The target is a phosphotyrosine protein phosphatase I domain-containing protein from Bacillales.

Target sequence: MGLNILFVCTGNTCRSPMAEAILKAEQISGVSVRSAGISAFPGSPVSGHSAALIREAGFEEPGLSSAADRDAVEWADLILTMTDAHKRMLERSVREAAGKTFTLNAYTGIGDRDIADPFGGSRKDYSQTFEELRKAISILADSLRRNM

Starting binder sequence: MTPKERLDKLFEEQKKVENPSARSLLDFGITIGYAAEQAKELRAAGNPKIEEPLKKFEKDVELNIREMIEALEEYKDMEIARELKSFLKEQL

Predicted complex (target, then binder):
């Protein structure tokens, strides 16, 4: 009787690994968390800035990148994308994602804004994205605890 | 201009786009462009141990490029969307 949550971005090295690490750190009973990328080459490590922020927060660093393929989508009960474009493209490429895919900010009621892409940016850009994720996932975690 | 330099320029330009839906789509499409460059680099490196996952990655990138080209029609009035579409077509 568990809930499988999949976070999705493009490459699975910047945003979605941070989201995975943040939710895992909440240690919510019955919740399993993974992340994946719509155009991820499997086996890439978490980017340096993302890994540093995860470690500095005391969270467990996720493993290597993986593809948001049919197996990942079938595993998930809930798919949370970083952006509206991710949601749109995932549903077009893996039809089984339809009906269980939402943007993180829309799902948590923050709004229709995307989680900022820090790619190519400074440590400050990554830190801002990390804090956006912490805010959204704090709301998600509270909701999960109430409904589990 | 190298493909990466073209993508870097587009990445900086999309930050100035005010329409959030357009910016989201442009950001995704630029990232697919970088993934296409990654696929070329992996293929050129010639590591036979990654042949199966590389073939799948190349196919996924191609699918995403084709879907992006179609999606960018919604913003054909925007010069940046036309530039990204042109870049992505060259990768096919």
């Amino acid at each position: 009787m568990g809930l499988n949550i999949l976070f999705v971005c493009t490459g699975n090295t910047c945003r979605s690994p941070m989201a995975e690490a943040i939710l895992k750190a909440e240690q919510i009973s019955g919740v399993s968390v993974r992340s994946a990328g719509i155009s991820a080459f499997p086996g890439s490590p978490v980017s340096g800035h993302s890994a540093a922020l995860i470690r500095e927060a005391g969270f467990e660093e996720p493993g290597l990148s993986s593809a948001a393929d049919r197996d990942a989508v079938e595993w998930a009960d809930l798919i949370l994308t970083m952006t509206d474009a991710h949601k749109r493209m995932l549903e077009r490429s893996v039809r089984e994602a339809a009906g269980k895919t939402f943007t993180l900010n829309a799902y948590t009621g923050i709004g229709d804004r995307d989680i900022a892409d820090p790619f190519g940016g400074s440590r400050k850009d990554y830190s801002q994205t990390f804090e956006e994720l912490r805010k959204a996932i704090s709301i998600l975690a509270d909701s999960l605890r109430r409904n589990m | 201009m190298t493909p990466k330099e073209r993508l870097d320029k587009l990445f900086e330009e999309q930050k100035k786009v005010e329409n959030p839906s357009a910016r989201s789509l442009l950001d995704f499409g630029i990232t697919i462009g970088y993934a296409a460059e990654q696929a070329k680099e992996l293929r050129a490196a010639g590591n036979p141990k990654i042949e199966e996952p590389l073939k799948k990655f190349e196919k996924d990138v191609e699918l995403n490029i084709r879907e992006m080209i179609e999606a960018l029609e919604e913003y054909k009035d925007m010069e940046i969307a036309r530039e990204l579409k042109s870049f992505l077509k060259e990768q096919l």

All structures and binding changes here are a model's predictions, not measurements.

## Step 1: E74I

In this binder, the helix 3 mutation E74I is predicted to reduce binding. E74 forms a salt bridge with target R88, which isoleucine cannot make. That loss is a plausible cause, although the variant cannot be placed reliably on the target. The starting design remains the template, the best design so far and the basis for the next mutation.

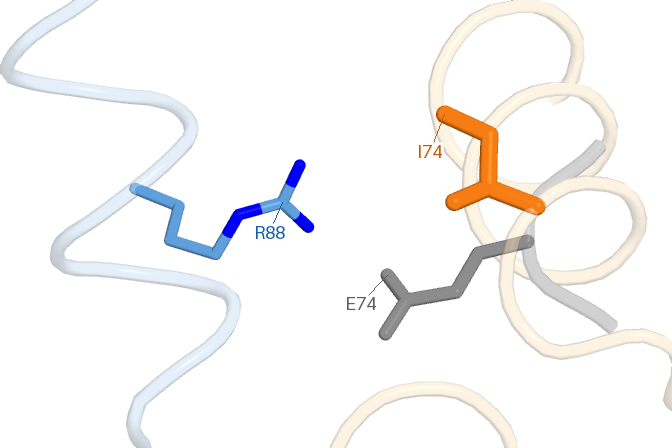
E74I beside target R88, with the old side chain in gray, the new one in orange and the target in blue. Dashes in these pictures mark polar contacts in a single prediction; the description keeps to bonds found in a majority of the models.

## Step 2: A35F

In the computational screen, A35F in helix 2 is predicted to weaken binding. A35 only grazes target S39, and there may be too little room for an aromatic ring. The variant's position is too uncertain to confirm this, and the template keeps alanine.

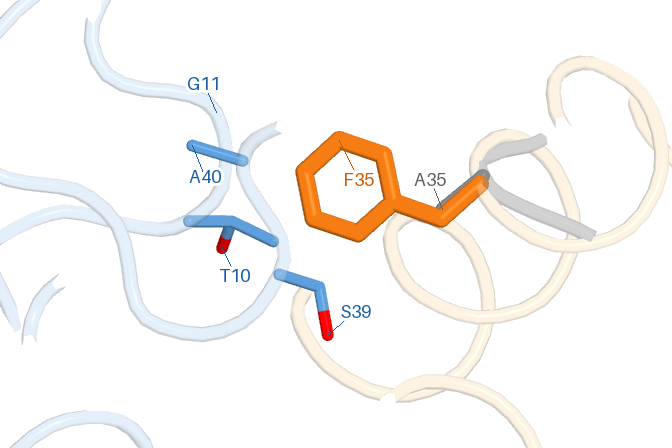
A35F laid onto the earlier design's pose, with target T10, G11, S39 and A40.

## Step 3: F28Q

With F28Q in helix 2, the binder is expected to bind the target less readily. F28 nestles among target T10, I38, A85, H86 and M89. No dependable pose emerges for the variant, but a polar amide probably suits this largely nonpolar pocket poorly. The template is unchanged.

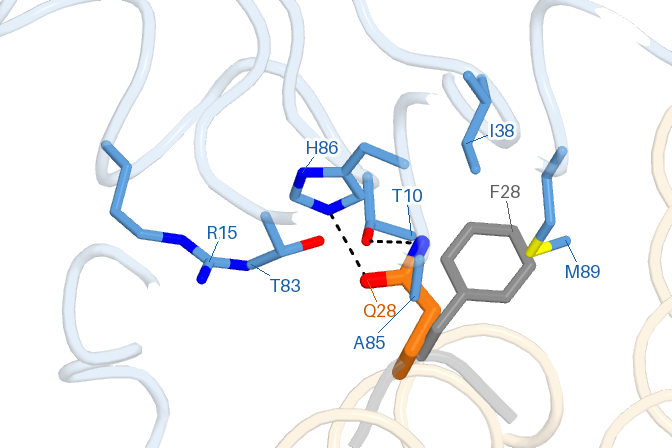
F28Q among target T10, I38, A85, H86 and M89.

## Step 4: F28L and E67I

After F28L and E67I together, predicted binding moves upward relative to the template. L28 keeps the ring's contacts with target T10, A85, H86 and M89, giving up I38. In helix 3, I67 loses glutamate's salt bridge to target R92 but still lies against that residue and also reaches M89 and S93. Binder N64 gains contact with target M89 as well.

Broader nonpolar packing around target M89 may outweigh the lost charge pair, though neither mutation can be credited alone. Both enter the template.

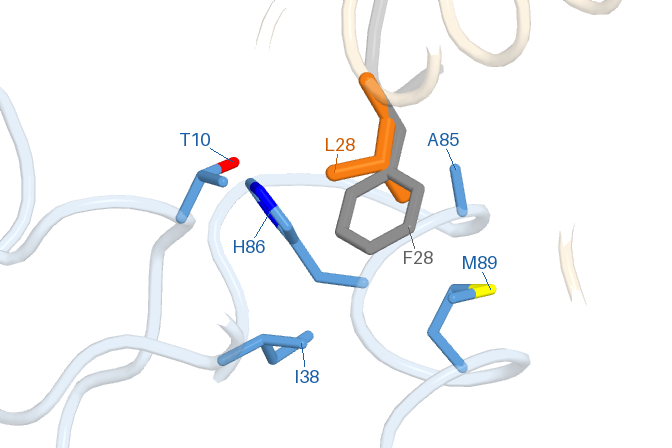
F28L with target T10, I38, A85, H86 and M89.

## Step 5: N64S

In this binder, N64S in helix 3 lowers predicted binding. N64 makes hydrogen bonds to target S39 and the backbone of I38, and rests against M89. Serine retains only the bond to S39, apparently being too short to span these partners. N64 stays.

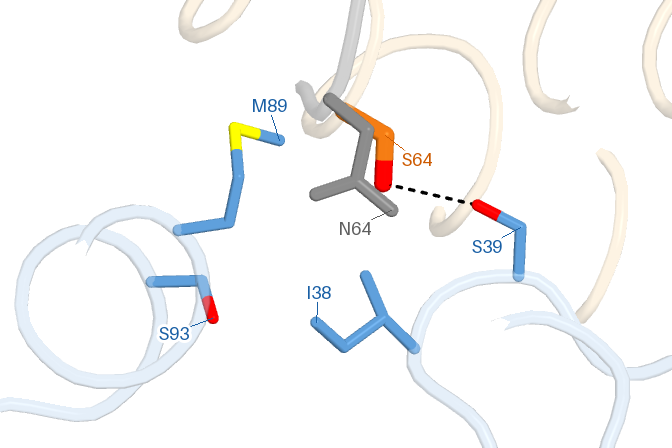
N64S with target I38, S39, M89 and S93.

## Step 6: N64P

The screen predicts weaker binding for N64P. Proline loses asparagine's hydrogen bonds and merely brushes target I38 and M89. Farther away, binder I50 loses contact with target F41, and binder K56 loses its packing and salt bridge with target D69. Proline lacks a backbone amide hydrogen, so distortion of helix 3 could explain these distant losses. The template again keeps N64.

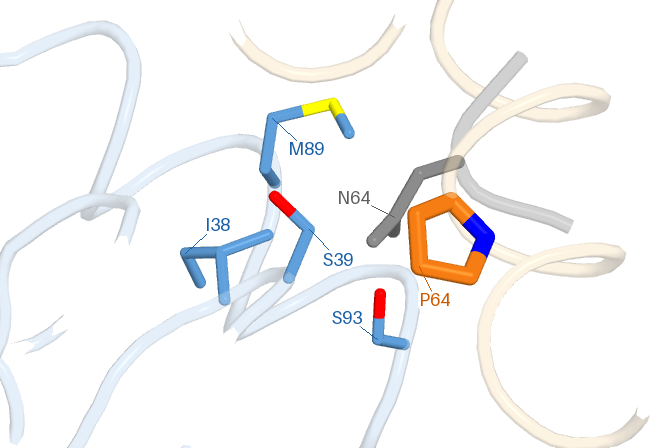
N64P with target I38, S39, M89 and S93.

## Step 7: F57M

With F57M in helix 3, the binder is expected to bind far less readily. F57 lies against target A40 and F41, where a flat, rigid ring may provide a fit that flexible methionine cannot. The model cannot place the variant with confidence, so its new contacts are unknown. F57 is retained.

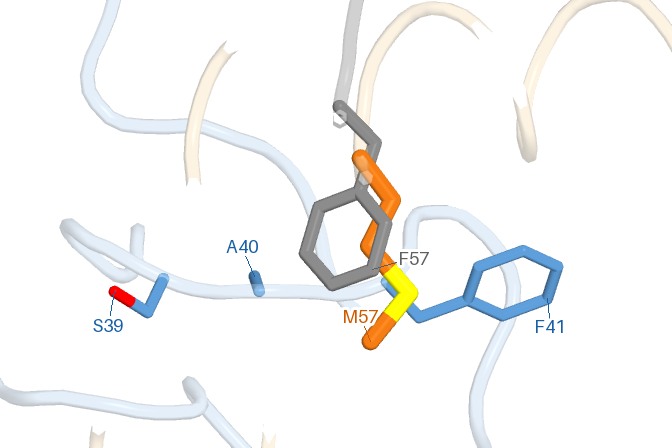
F57M beside target S39, A40 and F41.

## Step 8: T31M

Per the model, binding after T31M in helix 2 moves sharply upward from the template. T31 contacts target T10, while M31 keeps that contact and extends to target F119. The longer side chain probably fills space beside the aromatic ring, and methionine also generally suits a helix better than threonine does. T31M is carried forward.

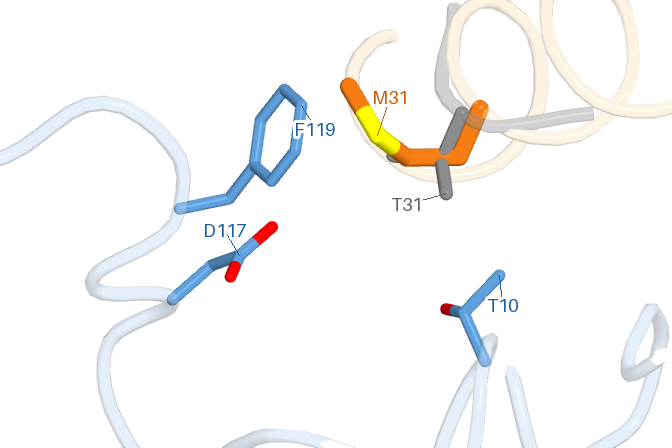
T31M with target T10, D117 and F119.

## Step 9: L25S

In this binder, L25S in helix 2 is predicted to reduce binding. L25 makes only glancing contact with target A85 and R88, whereas serine forms a hydrogen bond to R88. The contacts alone do not explain the decline, though serine may support the helix less well. The template keeps L25.

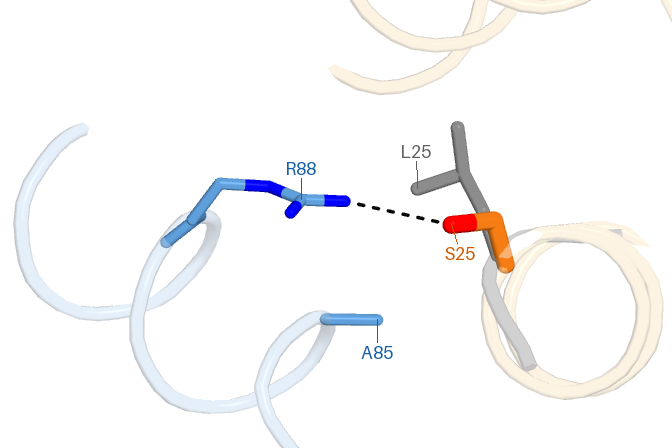
L25S near target A85 and R88.

## Step 10: A71M

In the screen, A71M in helix 3 is predicted to strengthen binding. Alanine scarcely reaches target R88, but methionine settles against both R88 and M89. Binder I32 now meets target M89 too. The gain plausibly comes from enlarging the nonpolar cluster around this target helix, and A71M joins the template.

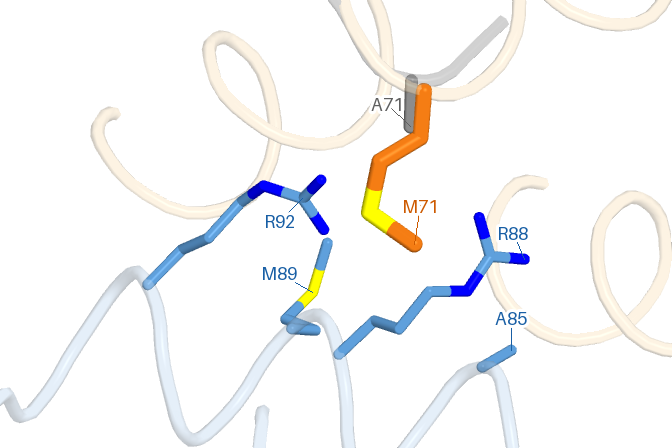
A71M with target A85, R88, M89 and R92.

## Step 11: Q38F

Carrying Q38F in helix 2, the binder is expected to bind much less readily. Q38 lightly touches target F41, which binder L42, I50 and F57 already surround. Another ring might crowd that group, but without a trustworthy pose this remains conjecture. Q38 stays.

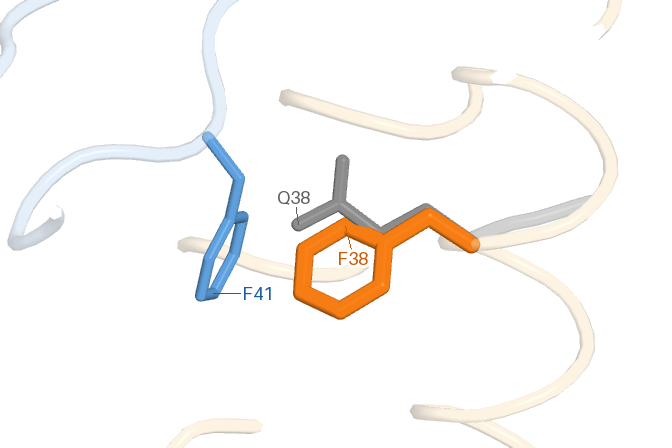
Q38F laid onto the earlier design's pose, beside target F41.

## Step 12: D27R and L28Y

After D27R and L28Y in helix 2, modelled binding falls far below that of the template. D27 sits against the like-charged target D117, and arginine turns this contact into a salt bridge. Y28 keeps leucine's partners and adds target I38, while binder I32 loses contact with target M89.

The added contacts look favorable yet do not yield a better design, and this step cannot apportion the loss between the mutations. Neither is kept.

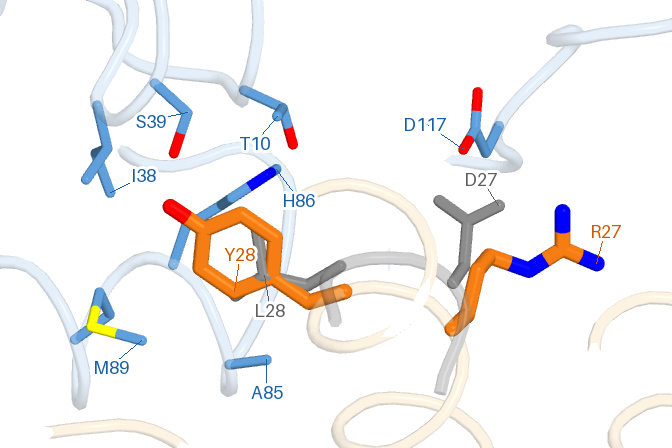
L28Y and D27R with target residues including T10, I38, H86, M89 and D117.

## Step 13: L28Y

In this binder, L28Y alone greatly reduces predicted binding. Like leucine, tyrosine touches target T10, A85, H86 and M89, but binder I32 and M71 both lose contact with target M89. Its bulk and hydroxyl may disturb the surrounding packing. L28Y could therefore account for the previous result, leaving the effect of D27R alone unknown. L28 stays.

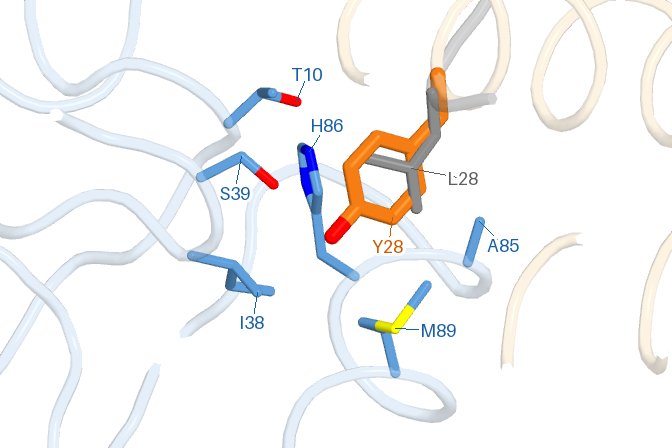
L28Y among target T10, I38, S39, A85, H86 and M89.

## Step 14: M31R

In the screen, M31R is predicted to leave binding about the same. Arginine preserves methionine's contacts with target T10 and F119, consistent with reach being important here. It adds a salt bridge to target D117 but approaches the positive target R15, and these effects may cancel. The template keeps M31.

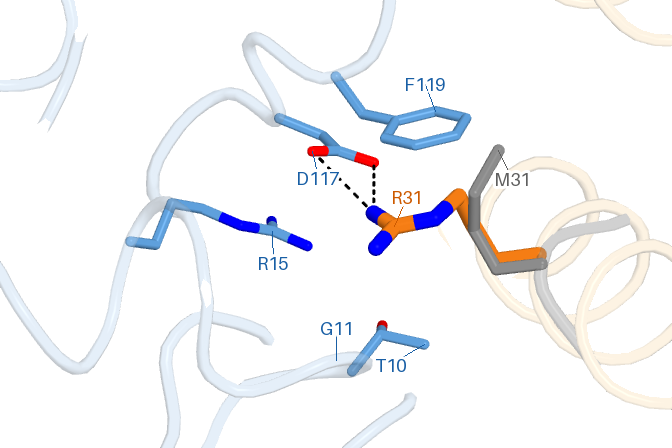
M31R with target T10, G11, R15, D117 and F119.

## Step 15: L28E and E74Q

With L28E and E74Q, the binder is expected to bind less readily. E28 forms hydrogen bonds to target T10 and H86 and lies against T10, I38 and A85, but lacks leucine's contact with M89. Q74 trades the salt bridge to target R88 for a faint touch. Burying a charge and losing a charge pair could each contribute, and their effects cannot be separated here. Both mutations are dropped.

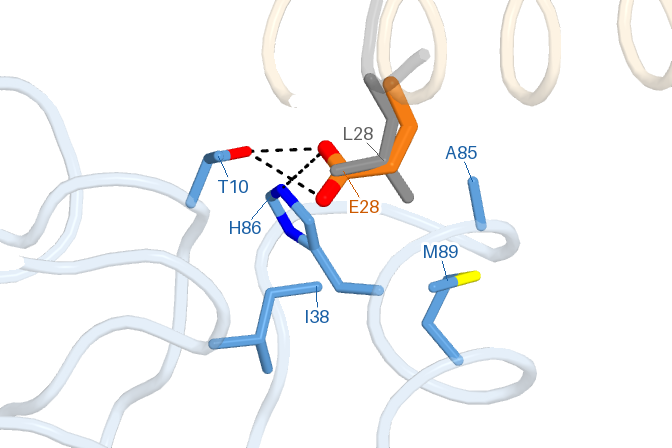
L28E with target T10, I38, A85, H86 and M89.

## Step 16: D27E

Per the model, binding after D27E moves downward relative to the template. Like aspartate, glutamate rests against the negative target D117, while binder M71 gains contact with target R92. The longer acid leaves the repulsion unresolved, but the contacts do not show why it fares worse. D27 is retained.

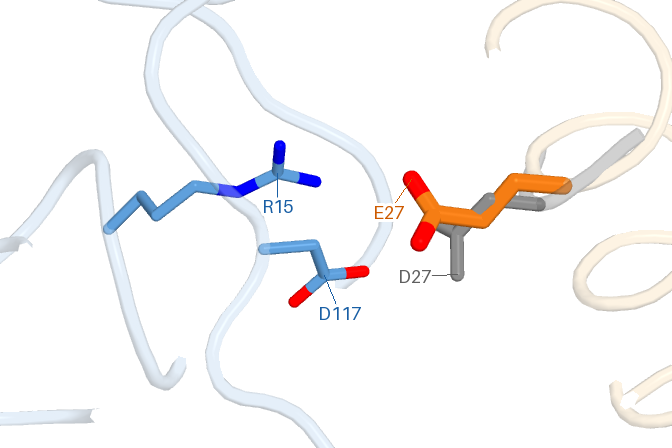
D27E near target R15 and D117.

## The final design

The best design is the template from step 10, carrying F28L, T31M, E67I and A71M. Its interface is modelled with confidence, and its predicted binding is far better than that of the start.

Final binder sequence: MTPKERLDKLFEEQKKVENPSARSLLDLGIMIGYAAEQAKELRAAGNPKIEEPLKKFEKDVELNIRIMIEMLEEYKDMEIARELKSFLKEQL

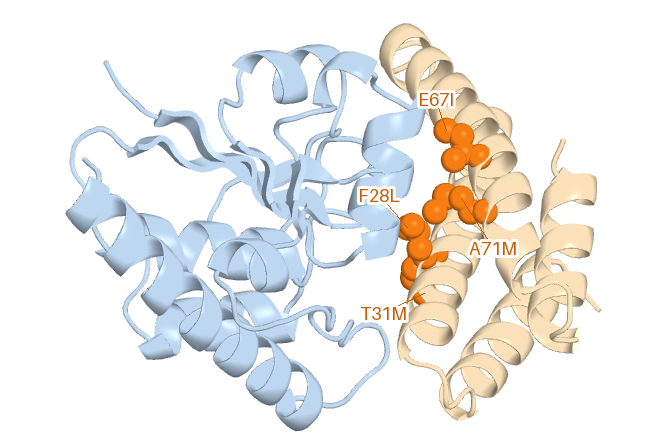
The final complex, with the target in pale blue, the binder in pale orange and side chains that differ from the start as orange spheres.

The predictions favor a largely nonpolar face on binder helices 2 and 3. L28 occupies the pocket formed by target T10, A85, H86 and M89, while binder I32, I67, M68 and M71 gather around target M89. Binder position 31 benefits from a long side chain that reaches target F119, with methionine and arginine faring similarly. Position 57 favors phenylalanine over methionine against target A40 and F41.

Specific polar contacts complement this packing: an asparagine at binder position 64 for target S39 and the I38 backbone, and probably an acid at binder position 74 for target R88.

In the binder, the predictions argue against tyrosine or glutamine at 28, and possibly glutamate; phenylalanine at 35 or 38; serine or proline at 64; serine at 25; glutamate at 27; and isoleucine at 74. An added hydrogen bond or salt bridge does not by itself ensure a predicted gain, and every improved variant here extends nonpolar packing against the target.